A nanobody against a bacterial hemerythrin, one mutation at a time

Target (hemerythrin from Alphaproteobacteria, possibly one domain of it): MMAARAAAEVAMTIPDPAPAGDTDRNAPRPSTLPLVEVIPSSLLDEPLAYIFADHVRQRMICSALRRFALSGKVDRREADMVVTFLSHDVPLDHEDEEMDLFPAVRRRALREDNLGVVFARLLEDHRRAQSAVDKIVAELSVQSAEVVQVSSAARELMQAYASSESGHLAIENGIVLAIARIRLTRGDLGAMARRMKARRGVAH
Starting binder (a nanobody): QVQLQESGGGLVQPGGSLRLSCAASGSSFRFYSLGWYRQPPGKQREWVATITIGGNTNYADSVKGRFAISRDNAKNTVYLQMNDLKPEDTAVYYCNALNRRTISWGQGTQVTVSS

Predicted starting complex, target first:
Amino acid sequence: MMAARAAAEVAMTIPDPAPAGDTDRNAPRPSTLPLVEVIPSSLLDEPLAYIFADHVRQRMICSALRRFALSGKVDRREADMVVTFLSHDVPLDHEDEEMDLFPAVRRRALREDNLGVVFARLLEDHRRAQSAVDKIVAELSVQSAEVVQVSSAARELMQAYASSESGHLAIENGIVLAIARIRLTRGDLGAMARRMKARRGVAH
Amino acid sequence: QVQLQESGGGLVQPGGSLRLSCAASGSSFRFYSLGWYRQPPGKQREWVATITIGGNTNYADSVKGRFAISRDNAKNTVYLQMNDLKPEDTAVYYCNALNRRTISWGQGTQVTVSS
């Protein structure tokens, strides 16, 4: 269980938001996206744990997007952090999964696992997510104001993205990673780690 | 921080083509997601195209089929090939580069499509 514990430890380094109004009535509310922590590069030696840790971070981003959709506005700092996560970490996660995780699991799966339908859905989810990501990034990054005003269309898109991503992550965690933990070999995991490191410019 | 400089803008007739370039200074260019945006006269800056770290591309509906984004990591450069240009493509074009911690913008290059 080291991989699961390492992923949980990464998630635990992200502080909870302070309760509203407990300290200073005029102070800005603390962000619930408190500088989402970088996953340590050493965790790339455990690629399934790395992917799981990234999914924890993705759920935190989804929570922030739901909050933005409800309020209709985002301060510049939170907007920039979400923009950089969506622009950098999401494409890397998609590539890790599409180029490494899904093919490895497909090779090791038993016929009764019926993963063809699962992978087809997950790949379509990635395509739709990328389109949504680009529009959300545009909405949050083109305004120079210290508080970004989120359009009605972008609020709907943020909510839809967060909802879709929640279901997507549940399938990846509950089905794909679960099978991967049981069936991937040390050789499979070593190859994944090497390619994931290369993708990030991390030495082997 | 990466520094970005656009070039290749100019005056072109409708139906014409231009290729914009955005040269990046600094290391680690291959690890940035890159984008092109534009600001038409009197309007807010709007998204045009994105190319991810892995090379996946996406486009705004108004430019699909006419514009192509590409990257050359050896030259630290992102390109926007613009074909079948229309008067509504007139704008200042900006590139940006994003990694996990930073967002960098170029200074912009003017594209004018004049009938």

Residues are numbered sequentially along each chain, not by an antibody scheme. Hemerythrins are helical proteins best known for binding oxygen at a pair of iron atoms. Every structure and binding outcome below comes from computation, not from an experiment, and whether any of these designs really binds is unknown.

The site is mostly helical. Target residues V83, L92, V137, A138 and V142 give it greasy ground, D80, E95, E98 and D134 add negative charge, and R199 and R200 lie at one edge. In the starting model, binder residues L98 and I103 in CDR3 cover V83 and its neighbors, while T50 and N58 in CDR2 both hydrogen-bond to D134. Framework residues Y37, R45, W47 and W105 lie against the stretch from D134 to V142, and F31 in CDR1 meets R199, R200 and G201. The starting design is the first parent, the design each new candidate is compared with.

The opening candidate carries N58→Q in CDR2. In the parent, N58 hydrogen-bonds to the target's D134 and lies against it. Our model estimates that N58→Q greatly diminishes binding, so the parent stays. The model finds no placement for Q58 that it trusts. Glutamine keeps the amide but is one carbon longer, and that extra length may not fit here.

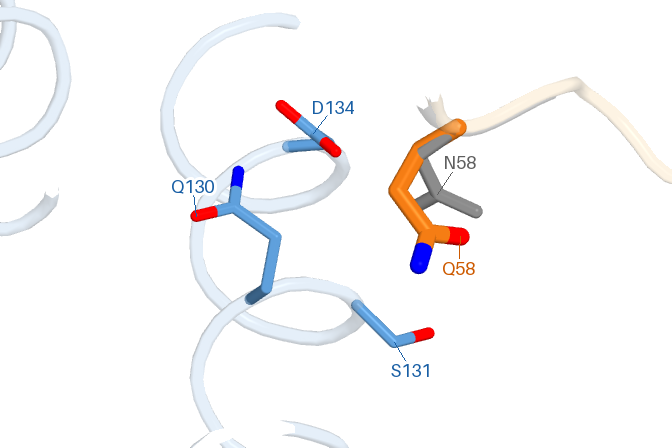
N58→Q laid onto the parent's pose, with the old side chain in gray, the new one in orange and target residues Q130, S131 and D134 in blue. Throughout, dashed lines are the polar contacts of just the one model drawn; the text follows the consensus of the predictions, so the two can differ.

Next comes I103→R in CDR3. I103 sits among the target's D80, V83 and T84. Against the parent, I103→R is predicted to leave a poorer binder, and it is dropped. The modelled pose is a different one, in which R103 lies on E112 and forms a salt bridge with D113, but also comes near the like-charged R183. A charged side chain probably suits the old, partly greasy pocket badly.

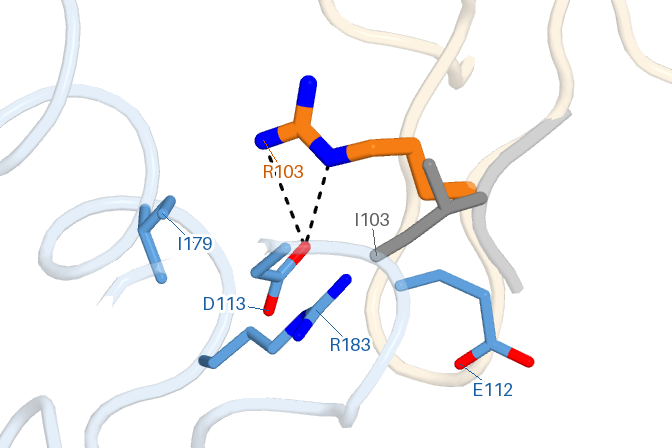
I103→R in its own pose with the old binder laid over it, near target residues E112, D113, I179 and R183.

The next mutation is R100→N, also in CDR3. R100 lies against V38 and H88 of the target, and its backbone hydrogen-bonds to T84. Relative to the parent, R100→N is predicted to bind better, and it becomes the new parent. N100 keeps the backbone hydrogen bond and the contact with H88 but gives up V38, and binder residue R45 loses its contact with V142. The contacts are fewer, so they do not explain the gain.

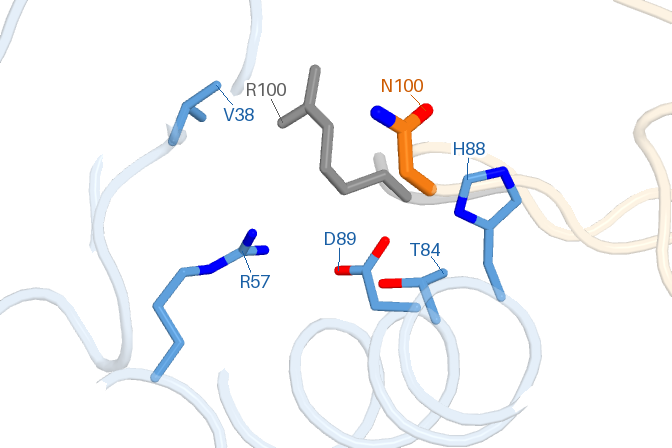
R100→N beside target residues V38, R57, T84, H88 and D89.

One position along CDR3, the next candidate has R101→H. R101 only grazes the target's T84. R101→H within the binding region is predicted to disfavor binding, and the parent stays. H101 grazes T84 just as R101 did, so the contacts do not account for the loss. Histidine is shorter and mostly uncharged at neutral pH, so the missing positive charge may matter.

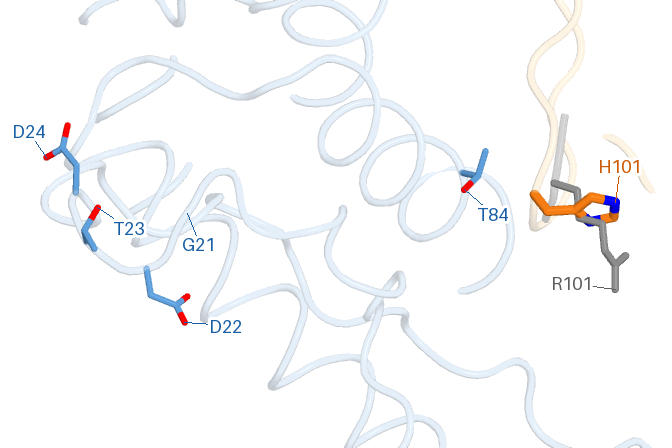
R101→H beside target residues G21, D22, T23, D24 and T84.

The same residue is changed again, this time R101→P, replacing the side chain that grazes T84. With R101→P, the binder appears, in the model, to bind much less tightly, and the parent stays. P101 has no lasting contact and the whole pose shifts: S33 gains a hydrogen bond to H88, but T50 loses its hydrogen bond to D134, and Y37 trades A138 and V142 for S141. Proline is rigid and uncharged, and either property could be at fault.

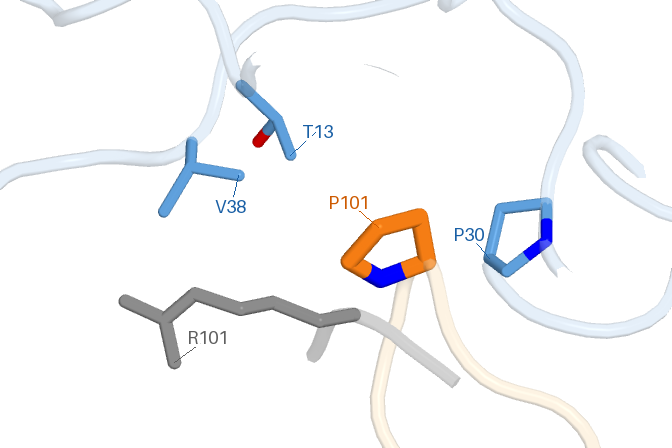
R101→P in its own pose with the old binder laid over it, near target residues T13, P30 and V38.

R101→A trims the same arginine, with its slight touch on T84, to a single methyl group. Our model estimates that R101→A diminishes binding, so the parent stays. A101 still grazes T84, while Y37 moves from A138 to S141 and T50 loses its hydrogen bond to D134. Alanine lacks both the length and the charge of arginine, which again hints that one or both matter.

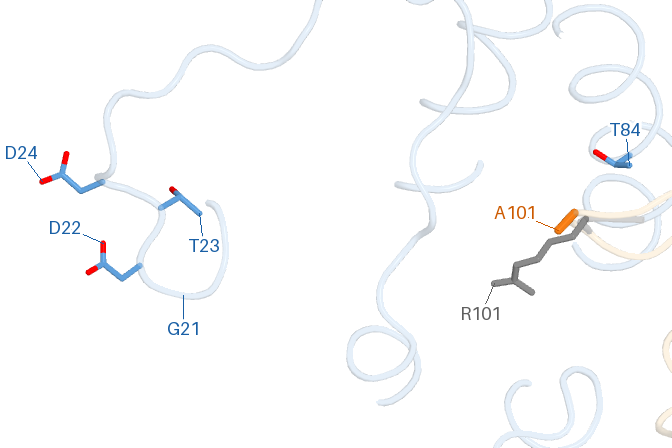
R101→A beside target residues G21, D22, T23, D24 and T84.

Back in CDR2, the next candidate carries I53→Y. I53 rests on the target's H88 and L92. Against the parent, I53→Y is predicted to leave a far poorer binder, and it is not kept. The model cannot settle on a position for Y53. The aromatic ring is much bulkier than isoleucine, and there may be no room for it.

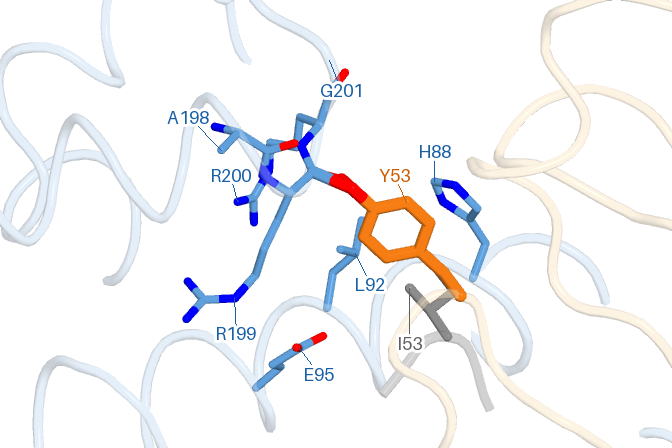
I53→Y beside target residues H88, L92, E95, A198, R199, R200 and G201.

The next mutation, N56→R, is also in CDR2, at a residue with no lasting contact with the target in the parent. Relative to the parent, N56→R is predicted to bind better, and it is carried forward. R56 lies on Q130 and forms a salt bridge with D134. T50 loses its contacts with D134, and Y37 moves from A138 to S141. Placing a positive charge beside target acids is the likely benefit.

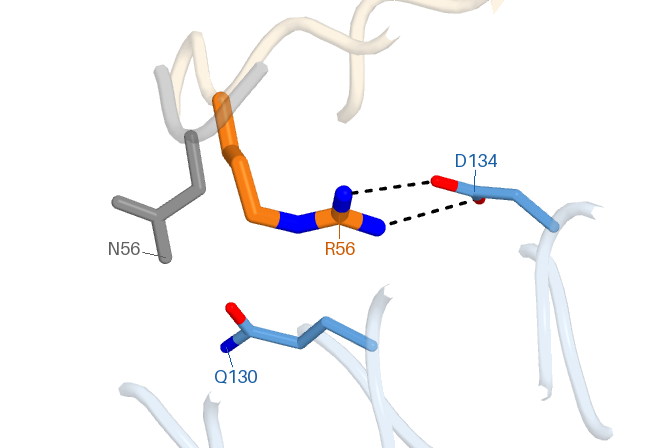
N56→R beside target residues Q130 and D134.

On this new parent, R101→G removes the side chain that grazes T84. R101→G within the binding region is predicted to disfavor binding strongly, and the parent stays. G101 still grazes T84. The backbone of L98 gains a hydrogen bond to H88 and N100 regains V38, but S33 loses S87, Y37 loses V142 and L98 loses V83. Glycine removes the charge and also loosens the loop, which may be why its neighbors rearrange.

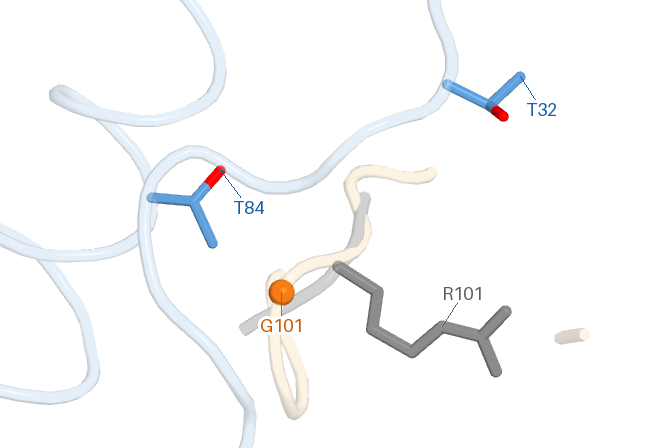
R101→G beside target residues T32 and T84.

I53→G strips residue 53 of the side chain that rests on H88 and L92. With I53→G, the binder appears, in the model, to bind far less tightly, and the parent stays. G53 makes no lasting contact. Lost greasy contact, added backbone flexibility or both could be responsible.

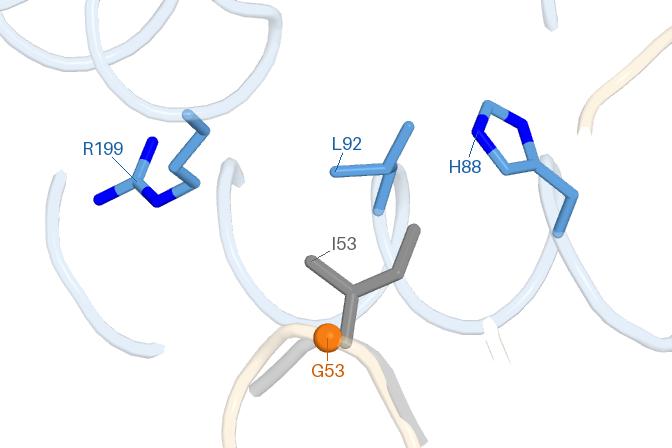
I53→G beside target residues H88, L92 and R199.

I53→T puts a smaller, more polar side chain in the place of the isoleucine on H88 and L92. Our model estimates that I53→T does not noticeably change binding, so the parent stays. T53 only brushes L92 and E95, while the backbone of F31 gains a hydrogen bond to H88, which may offset the weaker contact.

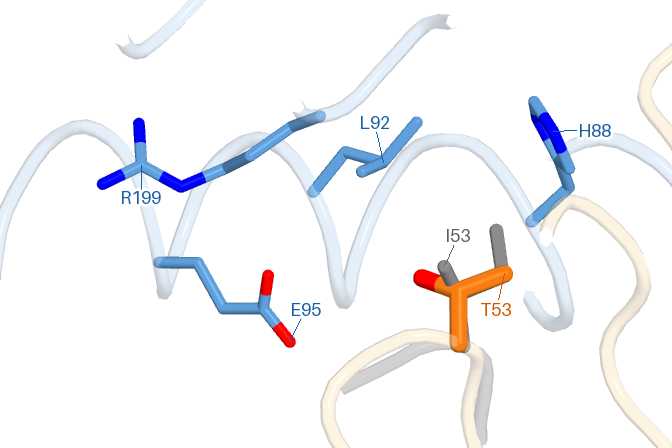
I53→T beside target residues H88, L92, E95 and R199.

In CDR3, the next mutation is L98→I. L98 lies on the target's V83 and S87. Against the parent, L98→I is predicted to leave a better binder, and it becomes the new parent. I98 keeps both contacts and adds T84, while Y37 regains A138, T50 regains D134 and W105 regains S141. The two side chains are similarly greasy, so the gain probably comes from the branched shape fitting better.

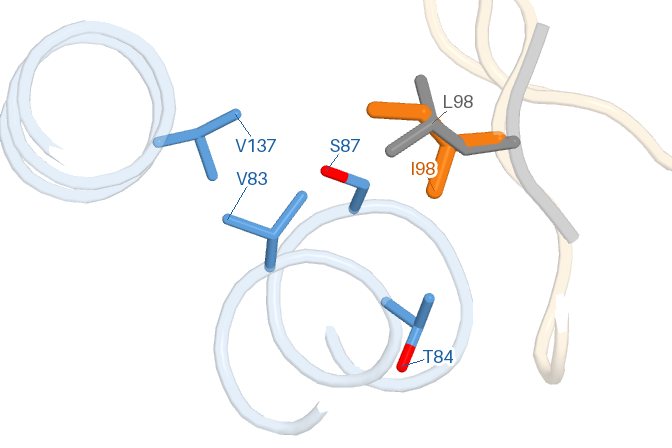
L98→I beside target residues V83, T84, S87 and V137.

I53→A then cuts the isoleucine on H88 and L92 down to a methyl group. Relative to the parent, I53→A is predicted to bind about the same, and the parent stays. A53 has no lasting contact, just like G53, so lost contact alone cannot explain the poor prediction for glycine. Backbone flexibility becomes the more likely reason there.

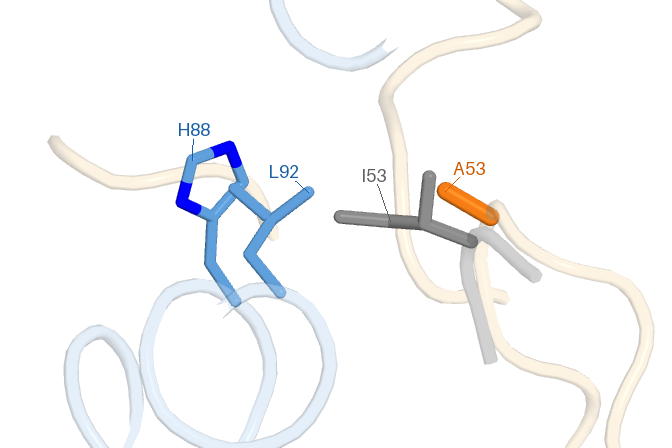
I53→A beside target residues H88 and L92.

R101→K exchanges one long, positively charged side chain for another, at the residue that grazes T84. R101→K within the binding region is predicted to have a neutral influence on binding, and the parent stays. K101 grazes T84 as before. Histidine, alanine, glycine and proline all lack a full positive charge at neutral pH and are all predicted to do worse, so charge, perhaps with length, seems to be what counts.

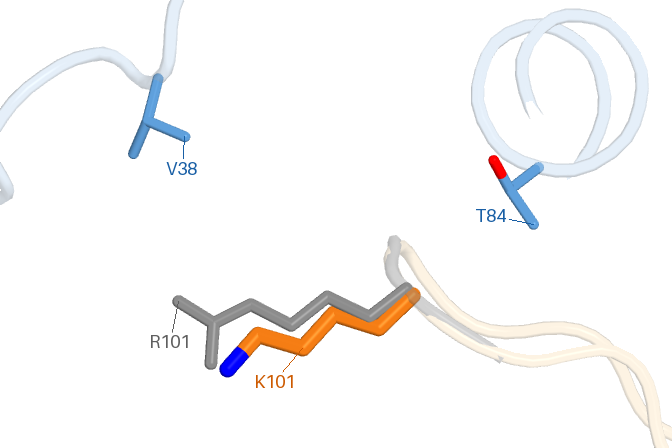
R101→K beside target residues V38 and T84.

T50→I replaces a small polar residue of CDR2 that lies against D134. With T50→I, the binder appears, in the model, to bind about as tightly, and the parent stays. I50 only brushes D134, and contacts from Y37 to A138, W47 to D134 and T52 to P91 disappear. The contacts alone would suggest a loss, and they do not explain the tie.

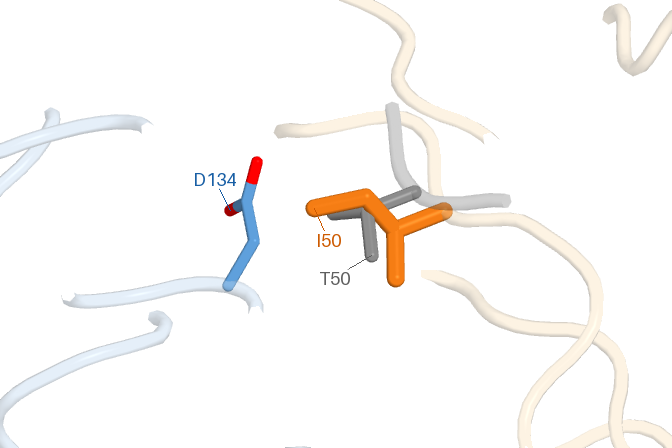
T50→I beside target residue D134.

The best design overall is therefore the parent carrying R100→N, N56→R and L98→I, and it is predicted to bind far better than the starting design.

Final binder: QVQLQESGGGLVQPGGSLRLSCAASGSSFRFYSLGWYRQPPGKQREWVATITIGGRTNYADSVKGRFAISRDNAKNTVYLQMNDLKPEDTAVYYCNAINNRTISWGQGTQVTVSS

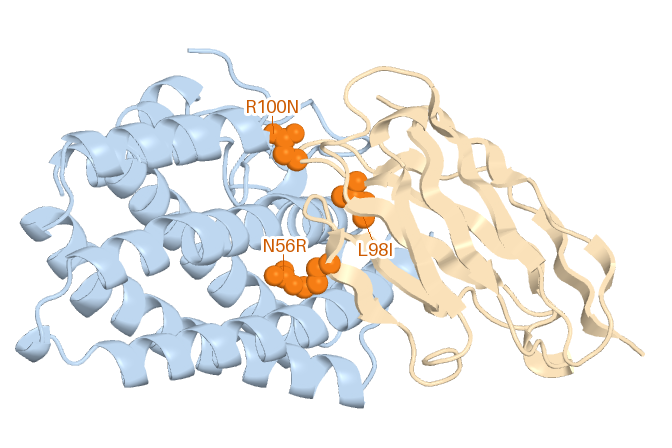
The whole final complex, with the target in pale blue, the binder in pale orange and the side chains that differ from the start as orange spheres.

Taken together, the predictions favor a binder that meets this target's greasy helical surface with compact apolar side chains and its acids with polar or positive ones. At 98, isoleucine is favored over leucine against V83, T84 and S87. At 103, isoleucine is favored over arginine beside D80, V83 and T84. At 58, asparagine is favored beside D134 and the longer glutamine is not. At 56, arginine is favored over asparagine, and its modelled salt bridge is with D134 when introduced but with E98 in the final design, so the acidic patch may matter more than either partner. At 101, the advice is to keep arginine or lysine, and above all to avoid proline and glycine, even though this residue hardly touches the target. At 100, asparagine is favored over arginine for reasons the contacts do not show. Position 53 is predicted to tolerate isoleucine, threonine or alanine, but not tyrosine or glycine, and position 50 to accept threonine or isoleucine. F31, S33, Y37, R45, W47, T52 and W105 also line the modelled interface, but they were never varied, so their importance remains untested.